# Designing a nanobody against small, acid-soluble spore protein I

Small, acid-soluble spore protein I from Paenibacillaceae offers a binder a compact, mostly helical surface where hydrocarbon side chains sit among charged and polar ones. The chemical problem is to cover that mixed surface with a well-fitting shape while making up for the water stripped from its polar groups.

The target sequence: MNITLREAIIQRVTDKNDDELTGIIEDSVGGAEQVLPGLGVLFEIIWQHSEKSAQSQMVTALKEHLA

The starting nanobody (VHH): QVQLVESGGGLVQAGGSLRLSCAASGNVFIIQNAGWYRQTPGSQRELVATIIALLNYRAGNTNYVDSVKGRFTISGDNAKNTVYLQMSSLKPEDTAVYYCNLEAFKSPYERLQNYWGQGTQVTVSS

The predicted pose of the binder on its target:
């Protein structure tokens, strides 16, 4: 069975160490619109596995930079 | 539906250069991976070069078979749905049919699909 977009993005980053994951994120931020779904999946994973305090800090940062 | 058309092949002298192009017709939502493969008679199709499109990573967006490193460059133009292979310092051993491959999603609701071109002949004479 062919994989979903979510699964494809997860495969792209599977077996990457911390430095490699950081590099992928930093290289993708501000890139072409085609990378936005990938960043979205990464954010979803980080959100789902972060503590409430970290989630709140992320929301505060987002809110402060929308307007 | 989605069709890939390779162009730019032909006969070239050793040491010369060619640029292969692969244009996708039809609508493609998101390309996950694109690549070039080559095949000689009696052998399996060999990966030549790939480029990842879903996320950026300057140290790892491209991959090349060792025999072409430093000589071939894969690139893409998402605005034209086109993938290129710039081939330089060509050797007789590079003689093969070159195939374009695209792994892409046609829509946000469909699963990843594989698309292949018809192939273009590259012949490098000594």
């Amino acid at each position: 069975m062919n994989i979903t977009l979510r699964e494809a993005i997860i495969q792209r980053v599977t077996d990457k160490n911390d430095d490699e994951l950081t590099g992928i994120i930093e290289d993708s931020v501000g890139g072409a619109e085609q990378v936005l779904p990938g960043l979205g999946v990464l954010f979803e994973i980080i959100w789902q596995h972060s503590e409430k305090s970290a989630q709140s800090q992320m929301v505060t940062a987002l809110k402060e930079h929308l307007a | 539906q989605v069709q890939l058309v390779e162009s730019g092949g032909g006969l070239v002298q050793a040491g010369g250069s060619l640029r292969l192009s692969c244009a996708a017709s039809g609508n493609v939502f998101i390309i996950q991976n694109a690549g070039w493969y080559r095949q000689t008679p009696g052998s399996q199709r060999e990966l030549v070069a790939t480029i990842i499109a879903l996320l950026n990573y300057r140290a790892g967006n491209t991959n090349y078979v060792d025999s072409v490193k430093g000589r071939f460059t894969i690139s893409g133009d998402n605005a034209k749905n086109t993938v290129y292979l710039q081939m330089s310092s060509l050797k007789p051993e590079d003689t093969a049919v070159y195939y374009c491959n695209l792994e892409a999603f046609k829509s946000p609701y469909e699963r990843l699909q594989n698309y292949w071109g018809q192939g273009t002949q590259v012949t490098v004479s000594s």

All structures here are computed, and every verdict on binding comes from a prediction about the interface, not a measurement. Residues are numbered sequentially along each chain, not by an antibody scheme. Each variant is compared with the parent sequence, meaning the best design so far. The starting nanobody, with its binding loops CDR1, CDR2 and CDR3, cannot be placed reliably on the target.

1. What does Leu54→Glu do in CDR2? With the starting placement uncertain, the leucine has no known partners. The variant is about as good a predicted binder as the parent sequence and is not kept. Glu54 forms a salt bridge with target Lys16, but the pairing may only just repay the cost of taking both charges partly out of water.

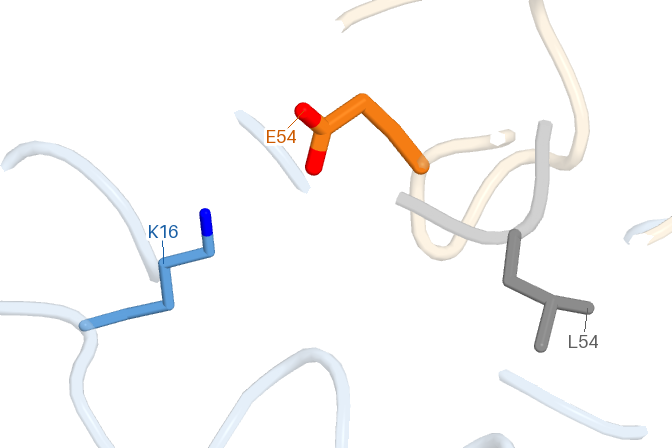
Leu54→Glu near target Lys16, with the old binder laid onto the new pose, the old side chain in gray, the new one in orange and the target in blue. Dashes in these pictures mark polar contacts in a single prediction; only those that persist from model to model count as bonds in the text.

2. How does Leu112→Phe fare in CDR3? This leucine also has no dependable contacts to start from. The result is a poorer predicted binder. The nanobody still has no settled position, so contacts cannot explain the decline.

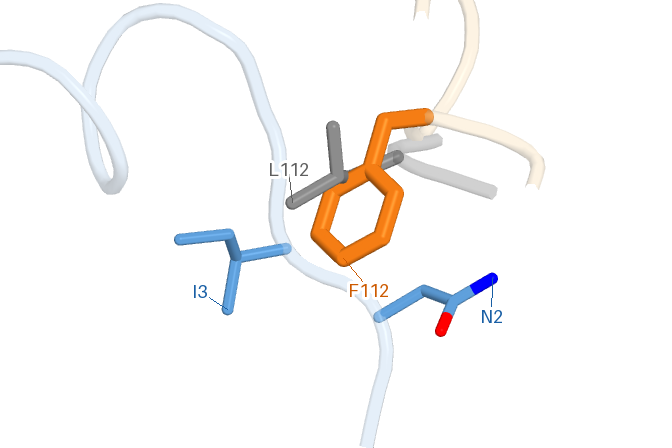
Leu112→Phe, with target Asn2 and Ile3.

3. What about Leu112→Met, which trades the same branched side chain for a flexible one? Predicted binding is essentially unchanged, and the placement remains uncertain. The starting design stays as the parent sequence.

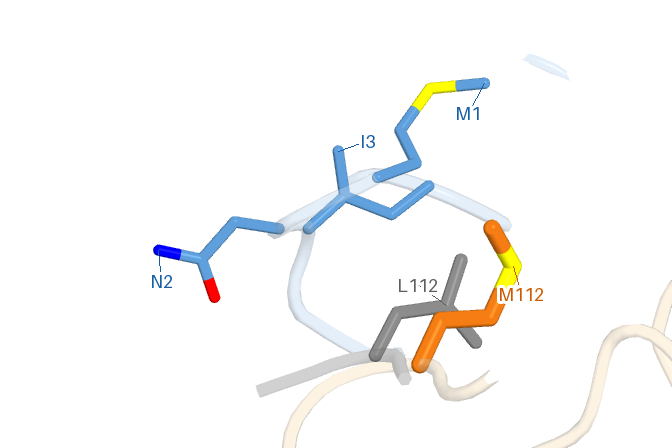
Leu112→Met, with target Met1, Asn2 and Ile3.

4. What happens with Gln32→Tyr + Ala53→Gly, in CDR1 and CDR2? Neither original residue has contacts that can be trusted. This variant is a better predicted binder, and both mutations are carried forward. The nanobody now takes a definite position: Tyr32 lies against target Ala8 and Arg12 and hydrogen-bonds to Gln11 and Arg12, while the backbones of Tyr32 and Gly53 also bond to Arg12. The ring may supply packing surface and the glycine may let the loop approach, but their shares cannot be separated here.

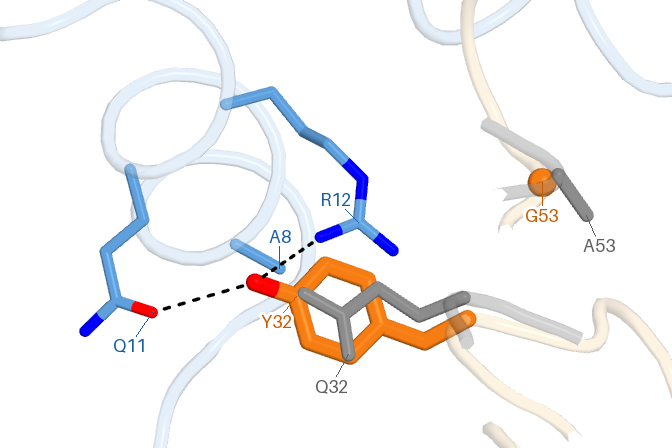
Gln32→Tyr + Ala53→Gly, with target Ala8, Gln11 and Arg12.

5. How does the interface respond to Asn56→Asp + Phe105→Ile? In CDR2, Asn56 touches and hydrogen-bonds to target Asp27 and Ser28; in CDR3, Phe105 covers target Thr4, Leu5 and Ala8. The pair makes a poorer predicted binder, and the defined placement is lost. A negative charge beside Asp27 could be repelled, and isoleucine could cover less than the ring does. Either or both may be responsible.

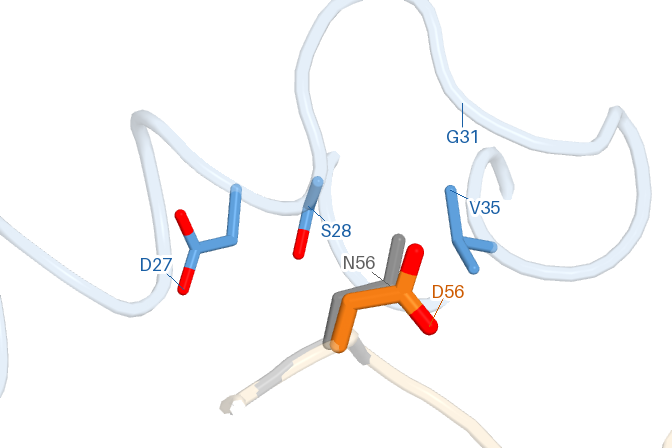
Asn56→Asp, with target Asp27, Ser28, Gly31 and Val35.

6. What follows from Arg111→Ser in CDR3? The arginine rests on target Asn2 and Ile3, hydrogen-bonds to the Asn2 backbone and forms a salt bridge with Glu7. With serine, the design is a poorer predicted binder. Ser111 reaches only Asn2, and contacts shift around binder Tyr32 and Leu54. The short side chain probably cannot replace arginine's reach and polar bonding along the target's N-terminal segment.

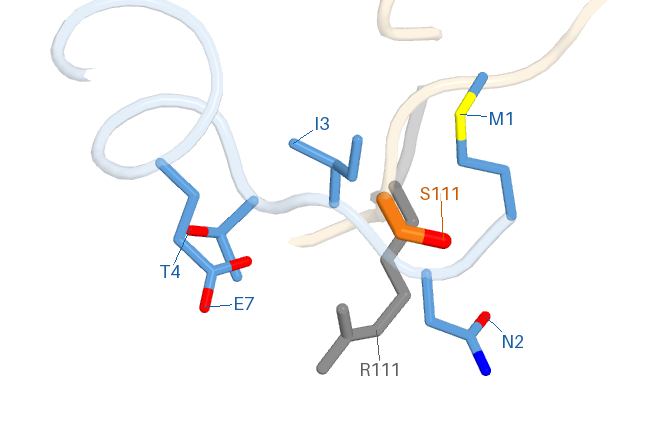
Arg111→Ser, with target Met1, Asn2, Ile3, Thr4 and Glu7.

7. And Arg58→Leu, in CDR2? This arginine makes a salt bridge with target Glu26, leans on Asp27 and bonds to it through its own backbone. The variant comes out roughly level as a predicted binder, so the parent sequence stands. Leu58 makes no lasting contact, and binder residues 54, 56 and 57 also give up interactions. The salt bridge seems to be worth little, perhaps because water competes well for those charges.

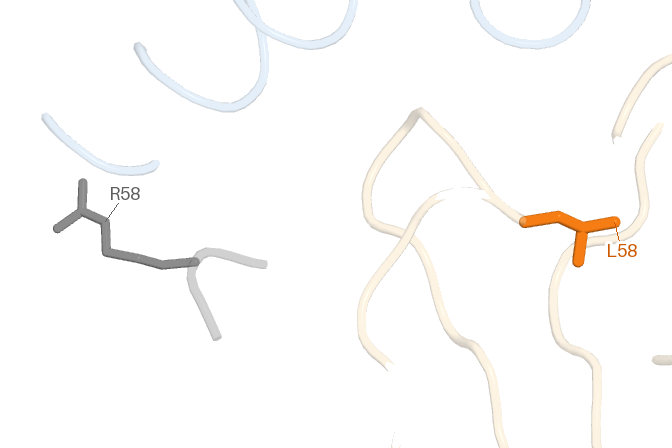
Arg58→Leu, with the old binder laid onto the new pose and no target residue near enough to draw.

8. What is the effect of Tyr32→Met? The tyrosine sits against target Ala8 and Arg12, with hydrogen bonds to Gln11 and Arg12. A poorer predicted binder results, one that no longer docks reliably. Since Gly53 is still present, the side chain at binder position 32 matters in its own right, probably through its flat ring, its hydroxyl or both.

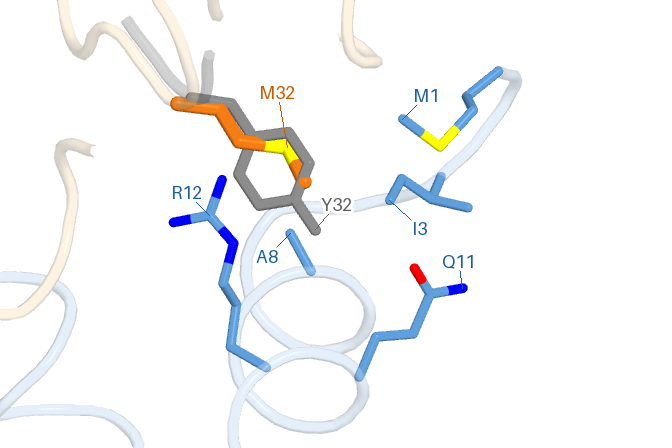
Tyr32→Met, with target Met1, Ile3, Ala8, Gln11 and Arg12.

9. Where does Ile52→Trp lead? The isoleucine, in CDR2, touches only target Arg12. This is a far better predicted binder, and it becomes the parent sequence. Trp52 spans target Arg12 and Ile24, while binder Leu55 gains contact with target Ile9 and binder Tyr57 with target Glu20. Tyr32 exchanges its side-chain hydrogen bonds to Gln11 and Arg12 for bonding to the target's Ala8 backbone, and Gly53 lets go of Arg12. The broad indole likely fills space between the helices, with packing that outweighs the lost bonds.

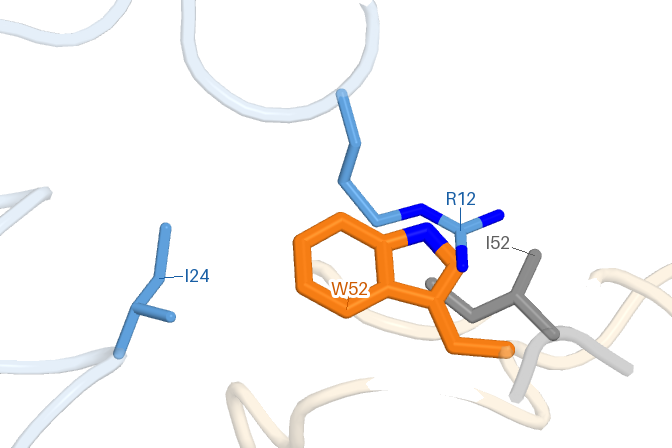
Ile52→Trp, with target Arg12 and Ile24.

10. What does Leu55→Phe change? This CDR2 leucine nestles among target Ile9, Arg12, Ile24, Gly38, Leu39 and Leu42. Phenylalanine gives a better predicted binder and joins the parent sequence. The ring keeps most of those neighbors, gaining Val13 and losing Leu39, and probably fills this largely hydrophobic pocket more completely. Elsewhere, Tyr32 reaches target Met1, Leu54 meets target Ala8 and Gly53 bonds to Arg12 again, while the Tyr32 bond to Ala8 and the Arg111 salt bridge disappear.

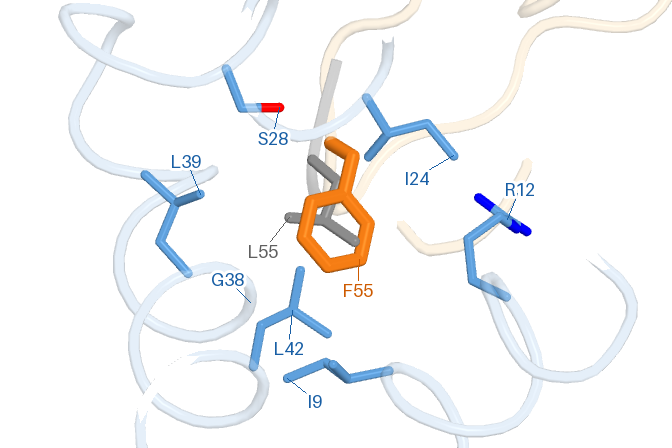
Leu55→Phe, with target Ile9, Arg12, Ile24, Ser28, Gly38, Leu39 and Leu42.

11. How does CDR1 take Tyr32→Ser + Asn33→Asp? Tyr32 now covers target Met1, Ala8 and Arg12, and Asn33 hydrogen-bonds to Arg12. The variant is a far poorer predicted binder. Ser32 retains only the backbone bond to Arg12, and Asp33 forms a salt bridge with that arginine. Binder Tyr57 loses its packing, although Phe29 and Arg58 pick up contacts. Removing the ring is a plausible cause, given the methionine result, but the aspartate may contribute too.

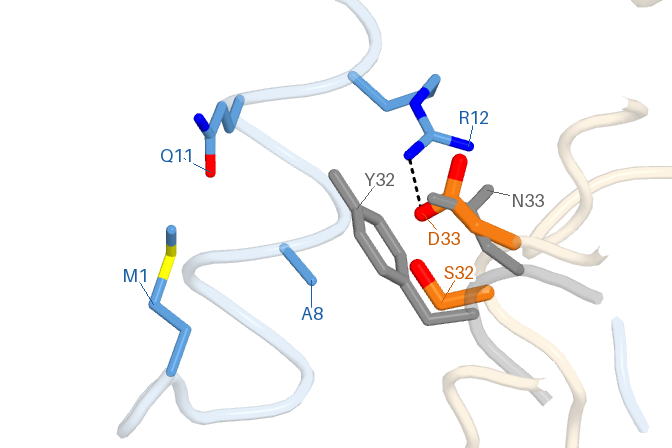
Tyr32→Ser + Asn33→Asp, with target Met1, Ala8, Gln11 and Arg12.

12. What comes of Tyr57→Lys in CDR2? The tyrosine lies along target Glu20, Gly23 and Ile24, on a helix rich in acidic residues. Lysine makes this a much poorer predicted binder. It only grazes target Asp27, and binder Trp52 loses touch with Ile24. Despite the nearby negative charges, this spot seems to favor a broad ring over the flat patch at Gly23, which may also help to seat Trp52.

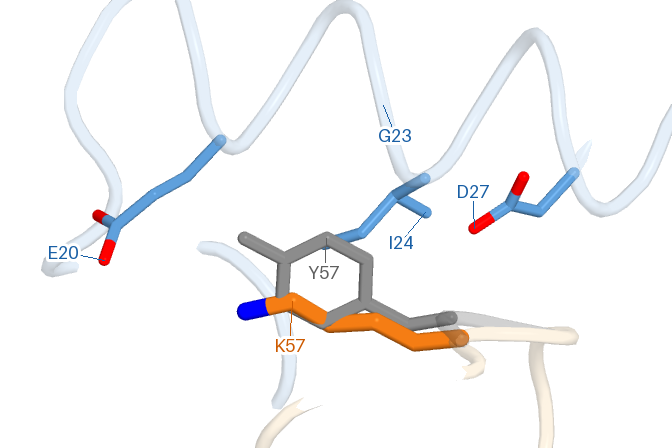
Tyr57→Lys, with target Glu20, Gly23, Ile24 and Asp27.

13. How does Asn56→Tyr compare? The asparagine contacts target Asp27 and Ser28, bonding to the backbone of the first and, through its own backbone, to the second. The variant is neither a better nor a poorer predicted binder to any clear degree, and Asn56 stays. Tyr56 extends to target Gly31 and Val35 and bonds to the backbone of Ala32 instead of Asp27. The added surface may simply offset what is given up.

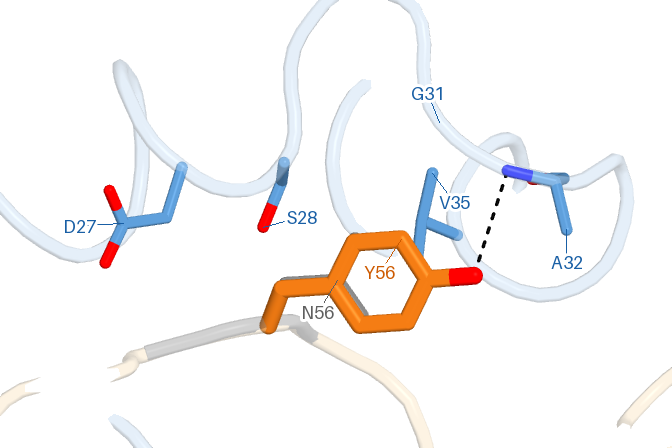
Asn56→Tyr, with target Asp27, Ser28, Gly31, Ala32 and Val35.

14. What does Leu54→Tyr + Tyr57→Ile do to CDR2? Leu54 touches target Ala8 and Ile9, and Tyr57 covers target Glu20, Gly23 and Ile24. Together the mutations yield a far poorer predicted binder. Tyr54 meets target Ile9, Gln34, Val35 and Gly38 and hydrogen-bonds to the backbone there, but Ile57 holds only Ile24. Trp52 again parts from Ile24, and Gly53 from Arg12. The resemblance to the lysine variant points toward position 57, though Tyr54 is never tested alone.

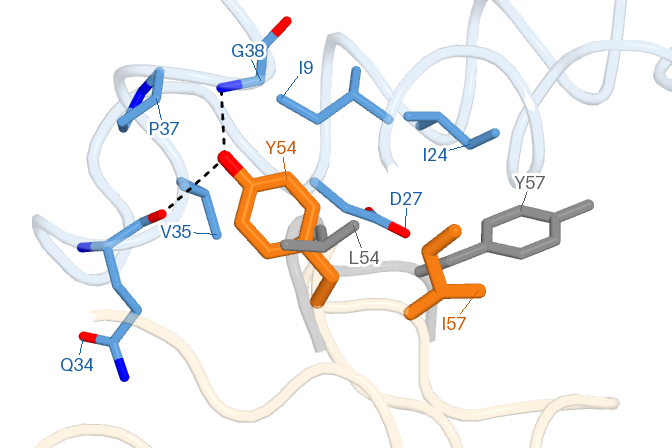
Leu54→Tyr + Tyr57→Ile, with target Ile9, Ile24, Asp27, Gln34, Val35, Pro37 and Gly38.

15. What about Ile30→Val + Trp52→Gly? Ile30, in CDR1, contacts target Leu5, Gln34 and Pro37, while Trp52 bridges target Arg12 and Ile24. As a predicted binder, this variant is far poorer. Val30 keeps only Gln34, Gly52 hardly reaches Arg12, and binder Asn56 loses its hydrogen bonds to Asp27 and Ser28. The gap left by the indole is probably the main cost, given the earlier gain from tryptophan, but valine may add to it.

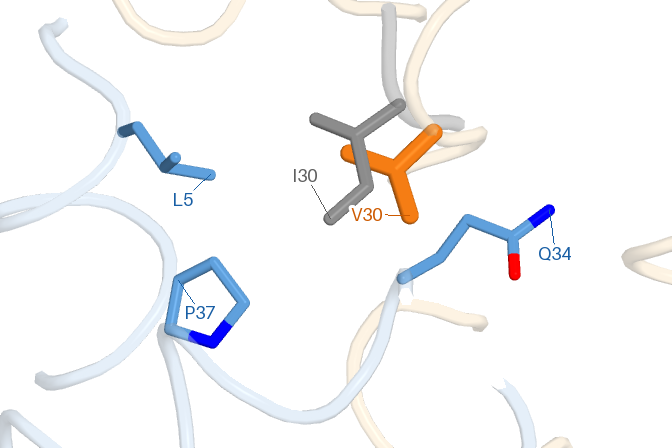
Ile30→Val, with target Leu5, Gln34 and Pro37.

16. What does Val28→Ile do in CDR1? The valine has no persistent contact with the target. Predicted binding stays about the same, and the mutation is not adopted. Ile28 finds no regular partner either, so the extra carbon presumably sits outside the interface.

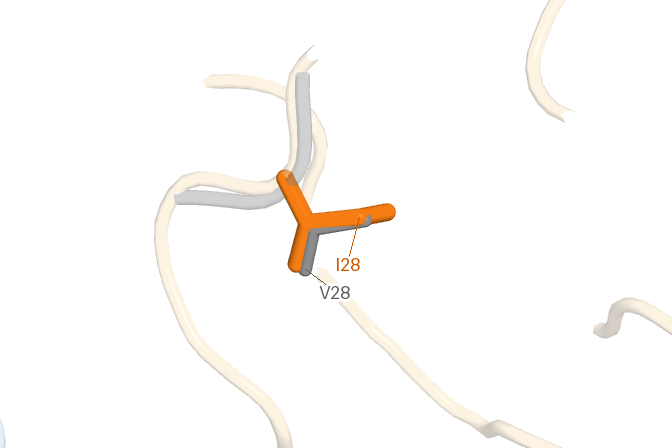
Val28→Ile, with no target residue near enough to draw.

The best design is variant 10, which carries Gln32→Tyr + Ile52→Trp + Ala53→Gly + Leu55→Phe. It is a far better predicted binder than the starting nanobody, and its interface is modelled with confidence.

Its sequence: QVQLVESGGGLVQAGGSLRLSCAASGNVFIIYNAGWYRQTPGSQRELVATIWGLFNYRAGNTNYVDSVKGRFTISGDNAKNTVYLQMSSLKPEDTAVYYCNLEAFKSPYERLQNYWGQGTQVTVSS

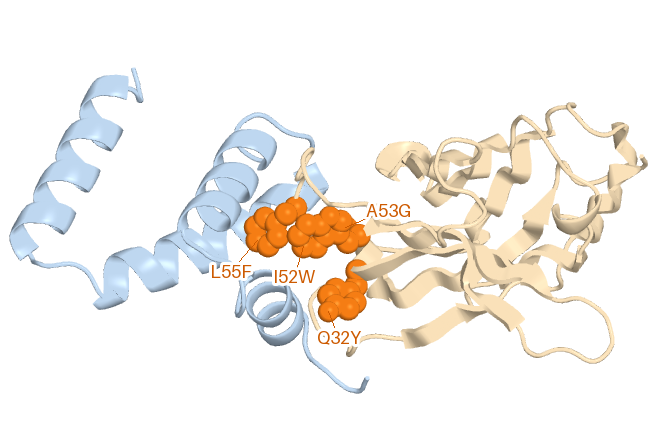
The whole final complex, with the target in pale blue, the binder in pale orange and the side chains that differ from the start as orange spheres.

The predictions favor a binder that lays aromatic side chains around target Arg12 and the neighboring hydrophobic surface. CDR2 carries most of the interface, with a broad tryptophan at 52 across target Arg12 and Ile24, a phenylalanine at 55 in the pocket lined by Ile9, Val13, Ile24 and Leu42, and a tyrosine at 57 over Glu20 and Gly23. In CDR1, a tyrosine at 32 covers target Ala8 and Arg12. Hydrogen bonds from binder Asn33 and the backbones of Tyr32 and Gly53 complete the arginine's surroundings.

Around that core, the favored design keeps the long Arg111 against the target's N-terminus, beside Leu112. It also retains hydrophobic Ile30, Leu54 and Phe105, although their individual worth is unresolved. Binder position 56 accepts neutral asparagine or tyrosine, and positions 28 and 58 tolerate the replacements tried.

The predictions argue against replacing the rings at binder positions 32, 52 and 57 with small or flexible side chains, against shortening Arg111 and, less certainly, against placing an acid next to target Asp27. They give no support to trading packing for charge pairing: on this target, predicted binding benefits most from well-seated rings.